The target was a DUF4878 domain-containing protein.

Target sequence: MKTLKSVALGVCLFLACTVAKANKISDDKSASPYFAINTYVDAVSRGKVADLESVIDKTAKFSMLRGKNLISFDKTEMVNFANENANTEQACTVTSSIVSTNTDVTVARVDMQYDGFVRSNYVTLTNTGSGWKITNVYSVFK

Starting nanobody, numbered sequentially rather than by an antibody scheme: QVQLVETGGGLVQPGGSLRLSCTASGFTIKYAPMTWYRQAPGKQRELVAVILPLGSLTNYTDSVRGRFTISRDNTKNMVYLQMNSLKPEDTAVYYCNVNDRSSWGQGTQVTVSS

The two are predicted to dock like this:
């Protein structure tokens, strides 16, 4: 009851946002690389996985270097793993930056700072016929 | 200071089993990939198995796939390697490792011979 009255002004704004945006959020995945980048960040750092599959190209690879060995997982493996860890909020601070971008390809760097190390994800997005999709992620742990 | 202690090695006959343990101290393993390596005399250290942060996703070198299983217990800060159907070519010192900043532990010797 008391929290609902606090939300009364927010309810008007909330309802307007819900009506205006909720039906379009999953349909507007292709307009820019930033939706895919933000979707990736939400999935890997906070376990918000609802849109993750939609922003990943079917041929995408997710890779890391262990010693001299390159270890890779495909789209199905990574989406299943993300779903198994849904709603897991990680204890990290996230920063993102664009490494390079043009009309066809964007490379973003997503750093996840943990206590004692950083996970740096180099996310390649390609402007496909279905819009901007993740086509490669290379993760470094330092 | 980050430390890794490997235990559970020993002498075993071909076809036998061993379970290796790695205890980490000085950091929490939950968010890091954990890797088992092995080194036979006169050879380079090679990757055996990796487990991704949080849990379930794993990868193995081809020679151990189907015989070895990597797992983790994040609450105990431990990583395991269950080794089944052991072969003489599995003879090596086994090491775990977490990142570039940890030093190598002493490892644990696994010897498979009749």
């Amino acid at each position: 009851m008391k929290t609902l009255k606090s939300v009364a002004l927010g309810v008007c704004l909330f309802l307007a946002c819900t009506v205006a945006k909720a039906n379009k959020i999953s349909d507007d995945k292709s307009a820019s690389p930033y939706f895919a980048i933000n979707t990736y960040v939400d999935a890997v750092s906070r376990g918000k996985v609802a849109d993750l599959e939609s922003v990943i190209d079917k041929t995408a690879k997710f890779s890391m270097l262990r010693g001299k060995n390159l270890i890779s997982f495909d789209k199905t493996e990574m989406v299943n793993f993300a779903n198994e860890n849904a709603n897991t909020e990680q204890a990290c601070t996230v920063t993102s930056s664009i490494v390079s971008t043009n009309t066809d390809v964007t490379v973003a760097r997503v750093d996840m700072q943990y206590d004692g190390f950083v996970r740096s994800n180099y996310v390649t997005l390609t402007n496909t016929g279905s819009g901007w999709k993740i086509t490669n992620v290379y993760s470094v742990f330092k | 200071q980050v430390q890794l202690v490997e235990t559970g090695g020993g002498l075993v006959q071909p076809g036998g089993s061993l379970r290796l343990s790695c205890t980490a101290s000085g950091f929490t393993i939950k968010y890091a990939p954990m890797t088992w390596y092995r080194q036979a005399p006169g050879k380079q250290r090679e990757l055996v198995a990796v487990i991704l942060p949080l849990g379930s996703l794993t990868n193995y070198t081809d020679s151990v796939r189907g015989r070895f299983t990597i797992s983790r217990d994040n609450t105990k800060n431990m990583v395991y390697l269950q080794m089944n159907s052991l072969k003489p070519e599995d003879t090596a010192v086994y090491y775990c490792n977490v990142n570039d900043r940890s030093s190598w532990g002493q490892g644990t010797q696994v010897t498979v011979s009749s």

Every structure and effect below was predicted by computation, and none was confirmed by experiment.

## Step 1: V98W

With V98W introduced into the binder, predicted binding improved over the starting design. In CDR3, V98 had offered only a backbone hydrogen bond to target R66. Tryptophan kept that bond and also packed against target F117, while binder F27 gained contact with F117 and binder D100 with target G67. Better burial of the F117 ring probably accounted for the gain. This variant became the reference, the best design so far and the base for further swaps.

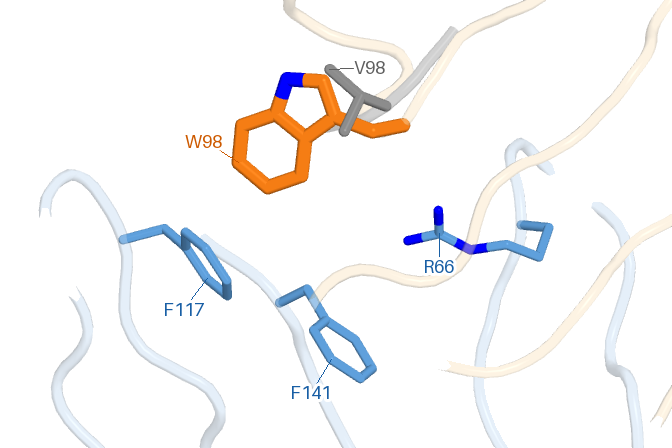
V98W near target R66, F117 and F141, with the old side chain in gray, the new one in orange and target residues in blue. Only one of the repeated predictions is pictured each time, with dashes for its possible hydrogen bonds; a bond that most other predictions lack is treated as absent in the text.

## Step 2: L57V

Variant L57V was predicted to be strongly affinity-lowering. Binder L57, in CDR2, lay against target F73, E77 and F81. The shorter valine still met both rings but no longer reached E77, and binder F27 came away from target F117. The site seemed to need leucine's reach or shape, and L57 stayed.

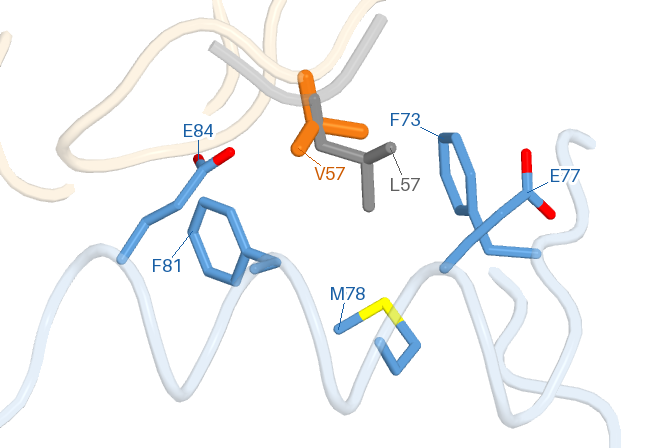
L57V among target F73, E77, M78, F81 and E84.

## Step 3: S56T

Computed against the reference, S56T was flat for binding. Serine and threonine at this CDR2 position both only grazed target F81 and E84, so the added methyl group apparently had little to act on. The swap was not kept.

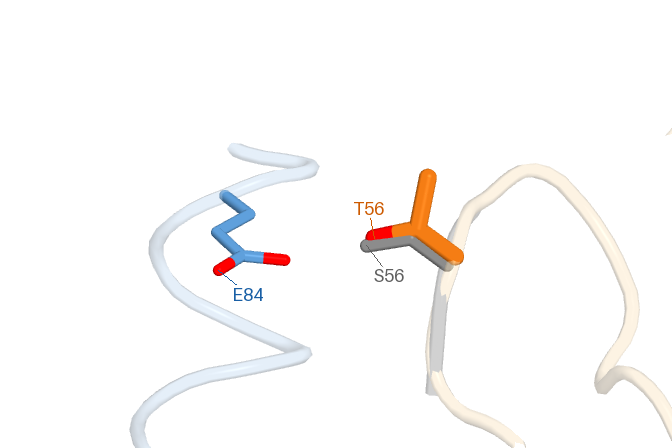
S56T beside target E84.

## Step 4: P33F

When P33F was introduced, modelled binding weakened sharply. The CDR1 proline had rested on target M64, R66 and F141. Phenylalanine kept M64 and F141 but traded packing on R66 for a backbone hydrogen bond to it. Binder L54 and D100 gained contacts, whereas binder F27, V50 and P53 lost theirs with target F117, R66 and F141, respectively. Such scattered changes suggested that the bulky ring displaced its neighbors. The reference kept its proline.

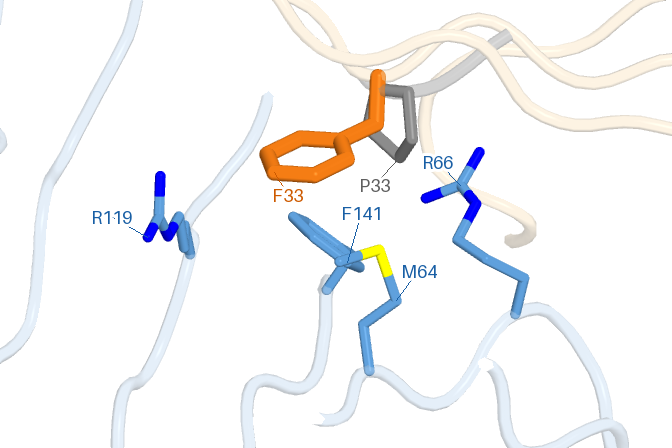
P33F with target M64, R66, R119 and F141.

## Step 5: L57I

The L57I variant had much lower predicted affinity and was dropped. Like valine, isoleucine held target F73 and F81 but lost E77, and a new salt bridge from binder D100 to target R66 did not compensate. Since isoleucine is as large as leucine, shape was the likelier problem: both replacements branch next to the backbone, while leucine branches one carbon farther out.

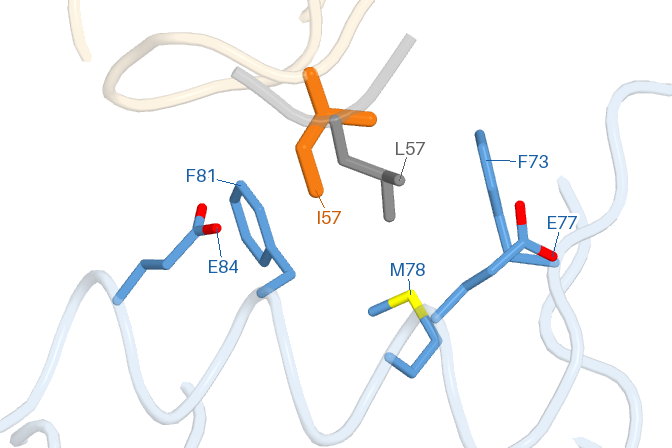
L57I among target F73, E77, M78, F81 and E84.

## Step 6: P33D, S56G and W98V

Computed together against the reference, P33D, S56G and W98V were positive for binding. In CDR1, D33 gave up proline's contact with target M64, still packed on R66 and F141, and formed salt bridges with R66 and R119. Binder G56, like the serine, barely met the target. Returning to V98 left that binder position without a steady contact. Elsewhere, binder P53 moved from target F141 to R119, L54 reached target T88 and N99 reached target F141, while V50 lost target R66 and D100 lost target G67.

A carboxylate paired with the target's arginines was the most plausible source of the gain, but no swap was tested alone. All three went into the new reference.

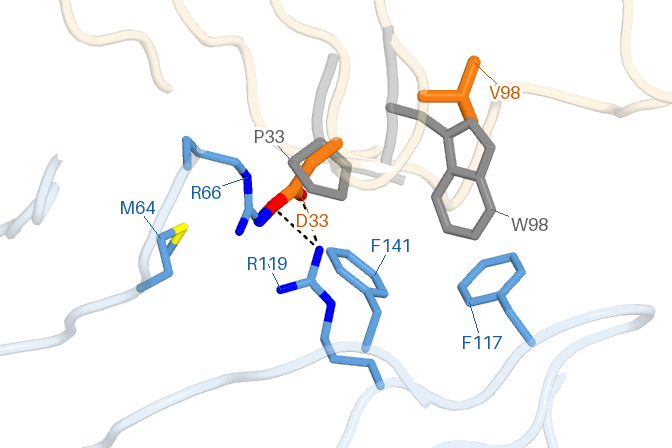
P33D and W98V with target M64, R66, F117, R119 and F141.

## Step 7: N99Q

With N99Q in the binder, binding was predicted to weaken greatly. The longer CDR3 amide added target F117 to the existing contact with F141. However, target R119 lost both its salt bridge with binder D33 and its packing with binder P53. The extra length may have shifted the loops enough to cost more than it gained. N99 was retained.

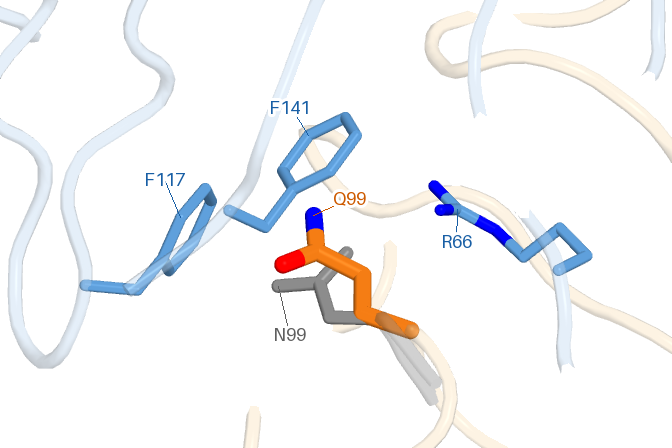
N99Q near target R66, F117 and F141.

## Step 8: D33Y, L57I and N99K

The variant carrying D33Y, L57I and N99K was modelled as strongly affinity-lowering, and it could not be placed reliably on the target. The swaps removed the acid that paired with target R66 and R119, altered the leucine lying on target F73, M78 and F81, and put a positive charge where asparagine had met target F141. L57I had already done poorly alone, but any of them could have contributed here. None was kept.

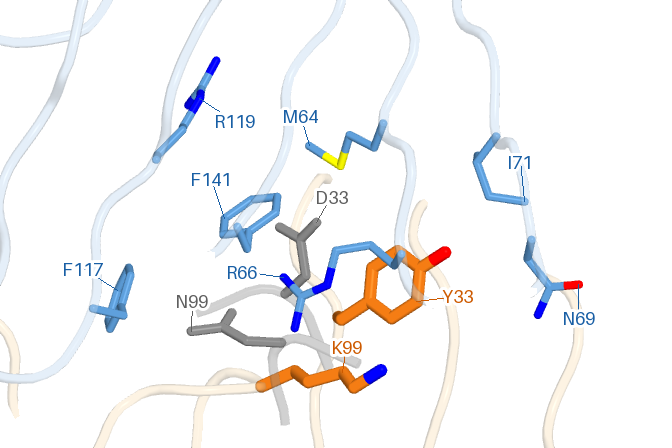
D33Y and N99K with target M64, R66, N69, I71, F117, R119 and F141.

## Step 9: A32V

Against the reference, A32V was computed to be strongly negative for binding. The CDR1 alanine had only brushed target F117, yet the valine variant had no dependable binding pose. The contacts did not explain this, although a branched side chain might have distorted the loop between binder Y31 and D33. A32 stayed.

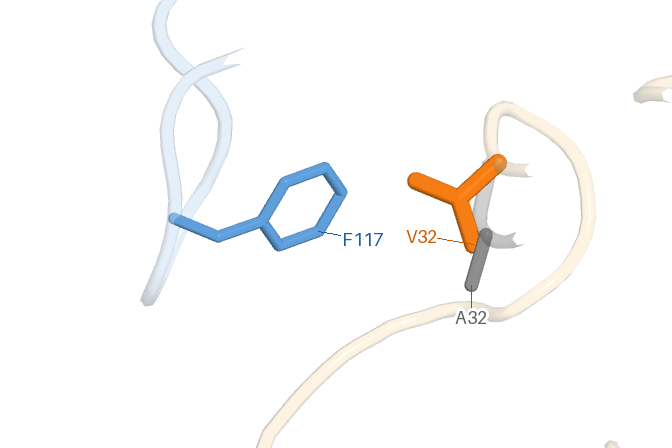
A32V beside target F117.

## Step 10: D33E

Once D33E was introduced, predicted binding fell steeply. Glutamate packed on target R66 and F141, added M64 and kept the salt bridge to R66. It lost the bridge to target R119, which also parted from binder P53. Negative charge alone thus seemed insufficient, with the shorter aspartate better placed to engage both arginines. The reference kept D33.

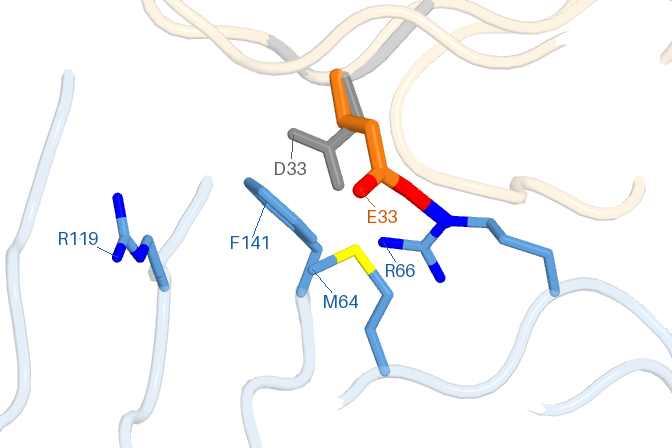
D33E with target M64, R66, R119 and F141.

## Step 11: F27V

Variant F27V was predicted to be roughly affinity-preserving. Valine at this CDR1 position packed on target F117 as phenylalanine had, suggesting that a smaller hydrophobic group was enough. Binder P53 lost its contact with target R119 at no evident cost, which pointed to the salt bridge as the more serious loss in steps 7 and 10. The reference was unchanged.

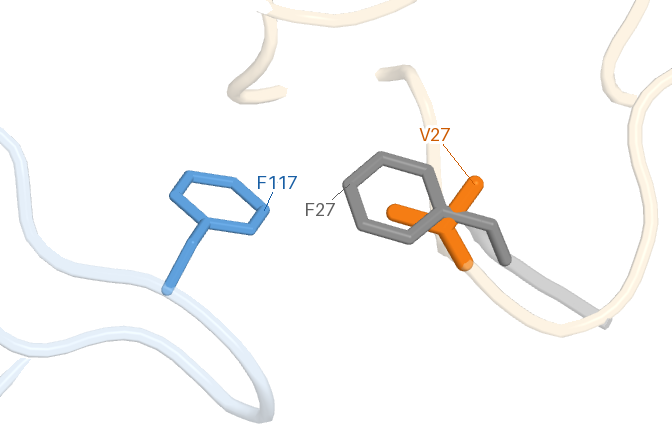
F27V beside target F117.

## Step 12: Y31L

For Y31L, the computed outcome was strongly negative for binding. The CDR1 tyrosine had lain against target Q90, A91 and Y114 and hydrogen-bonded to the A91 backbone. Leucine, shorter and without a hydroxyl, kept only Q90 and Y114. Binder D33 and P53 also lost their hold on target R119, so the tyrosine may have anchored the surrounding loop. It was retained.

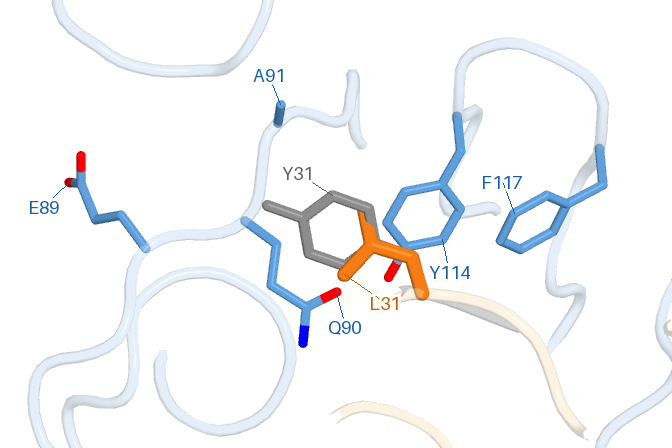
Y31L among target E89, Q90, A91, Y114 and F117.

## Step 13: D33H

With D33H introduced, binding was expected to be far weaker, and no trustworthy pose emerged. Histidine is bulkier than aspartate and mostly neutral, so it presumably could not replace the salt bridges to target R66 and R119. The swap was discarded, as the variants with other aromatic rings here had been.

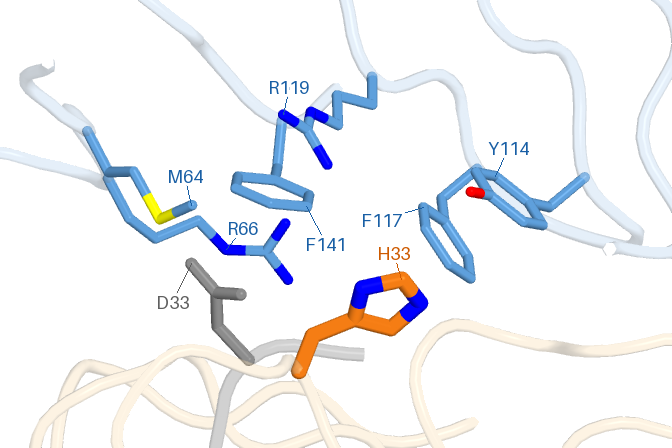
D33H with target M64, R66, Y114, F117, R119 and F141.

## Step 14: G55R

Variant G55R was predicted to be affinity-enhancing. The CDR2 glycine had made only glancing contact with target F81 and N85. R55 formed a backbone hydrogen bond to N85, and neighboring binder L54 gained packing on target Q90. Although target E84 lay nearby, no salt bridge appeared, so the benefit may have come from a better-seated loop once the flexible glycine was gone. The variant became the reference.

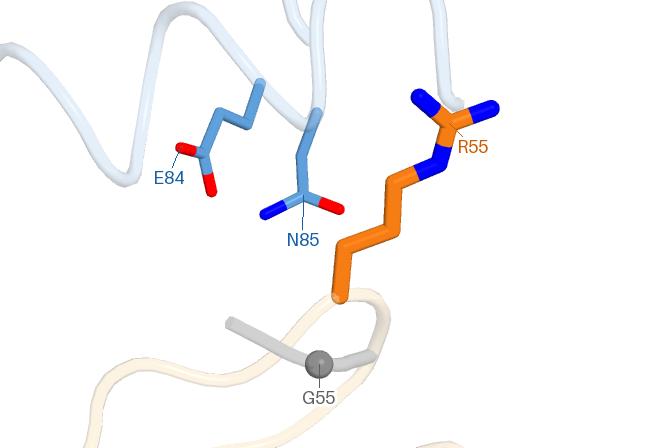
G55R near target E84 and N85.

## Step 15: A32R

Computed against the new reference, A32R was strongly negative for binding. Alanine had scarcely touched target R119, whereas arginine packed on target F117. Binder F27 lost its place on that ring, and binder D33 lost its salt bridge to R119. Charge repulsion may have contributed, but since neutral valine had also fared badly, limited room was the simpler inference. A32 stayed.

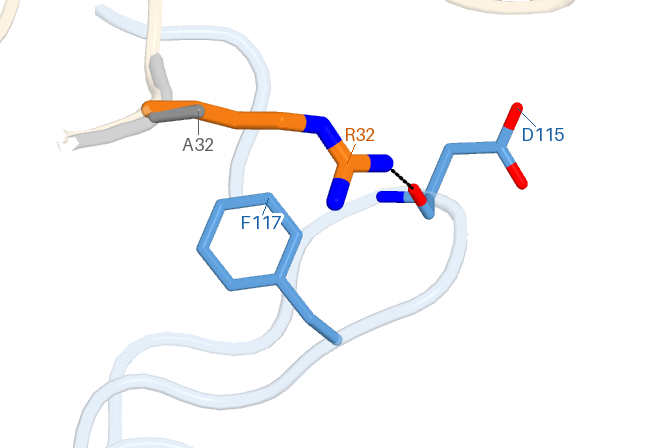
A32R near target D115 and F117.

## Step 16: L52I

When L52I was introduced, predicted binding weakened. Both side chains at this CDR2 position packed on target M64, F73 and F81, and binder L57 even gained target M78. The contacts therefore did not account for the decline, though isoleucine may have fitted less comfortably. L52 was kept.

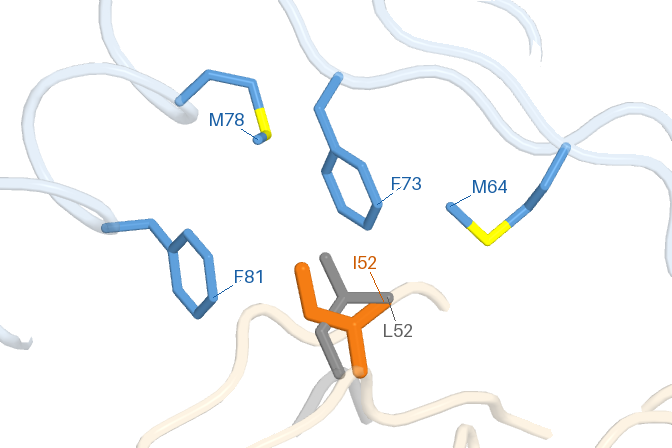
L52I among target M64, F73, M78 and F81.

## Step 17: P53D, N99S and D100Q

The combination of P53D, N99S and D100Q was modelled as strongly affinity-lowering, with no reliable placement on the target. In the reference, P53 in CDR2 had lightly touched target F81 and R119. In CDR3, N99 had packed on target F117 and F141, and D100 had rested on target R66 while hydrogen-bonding to the G67 backbone. Losing proline's rigidity, asparagine's reach or the acid near R66 could each have mattered, but the effects could not be separated. None of the swaps was carried forward.

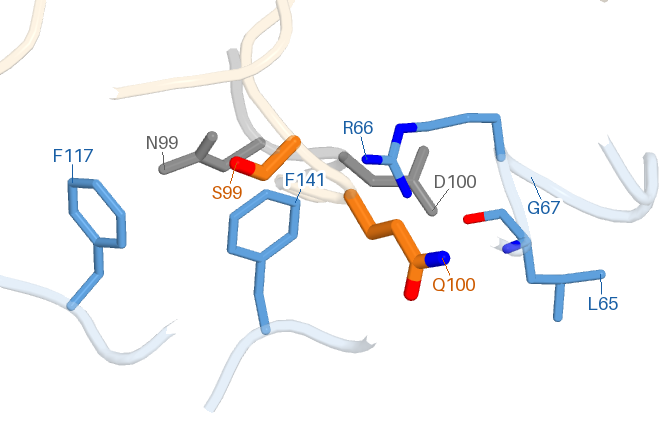
D100Q and N99S, with the variant laid onto the earlier design's pose, near target L65, R66, G67, F117 and F141.

## Step 18: A32E, R55T and R101Q

Computed together, A32E, R55T and R101Q were strongly negative for binding and left the pose uncertain. Binder R55 had supplied the backbone hydrogen bond to target N85. A32 had only skimmed target R119, and R101 in CDR3 had done the same at target G116 and F117. The result was consistent with the earlier intolerance of larger residues at position 32, but did not isolate that cause. The reference stood.

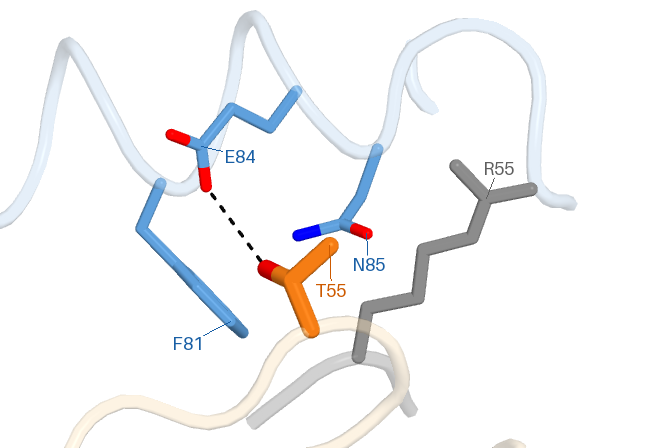
R55T near target F81, E84 and N85.

## Final design

The best design overall came from step 14: QVQLVETGGGLVQPGGSLRLSCTASGFTIKYADMTWYRQAPGKQRELVAVILPLRGLTNYTDSVRGRFTISRDNTKNMVYLQMNSLKPEDTAVYYCNVNDRSSWGQGTQVTVSS

It differed from the start by P33D, G55R and S56G, with position 98 back at valine. Its predicted binding was far better than that of the starting nanobody, and its interface was modelled with confidence.

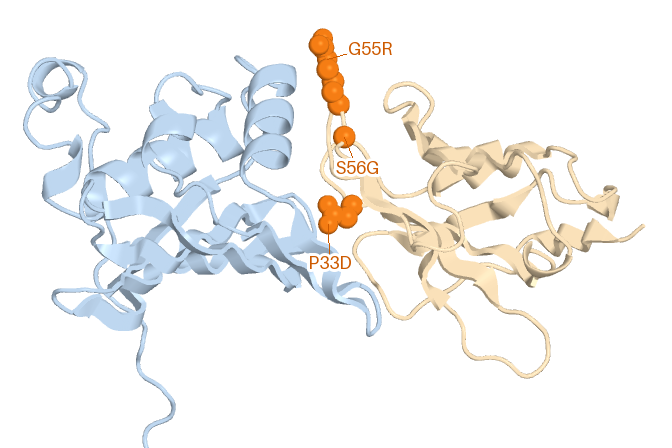
The whole final complex, with the target in pale blue, the binder in pale orange and the side chains that differ from the start as orange spheres.

## What the target wanted from a binder

In CDR1, the predictions favored aspartate at 33 to bridge target R66 and R119, tyrosine at 31 to pack on target Q90 and Y114 and bond to the A91 backbone, and a small alanine between them. In CDR2, they favored leucines at 52 and 57 over the target's hydrophobic patch of M64, F73 and F81, and arginine over glycine at 55, next to target N85. In CDR3, asparagine at 99 suited target F117 and F141 better than glutamine did. D100 met target R66 and G67 but was never varied alone. Tryptophan at 98 helped early, although the best design did without it. Binder position 27 tolerated valine, and 56 tolerated threonine.

The predictions disfavored valine or isoleucine at 57, isoleucine at 52, leucine at 31, larger residues at 32, and aromatic rings or glutamate at 33. Every swap that broke the salt bridge between binder D33 and target R119 came with much weaker predicted binding, even when it added packing elsewhere.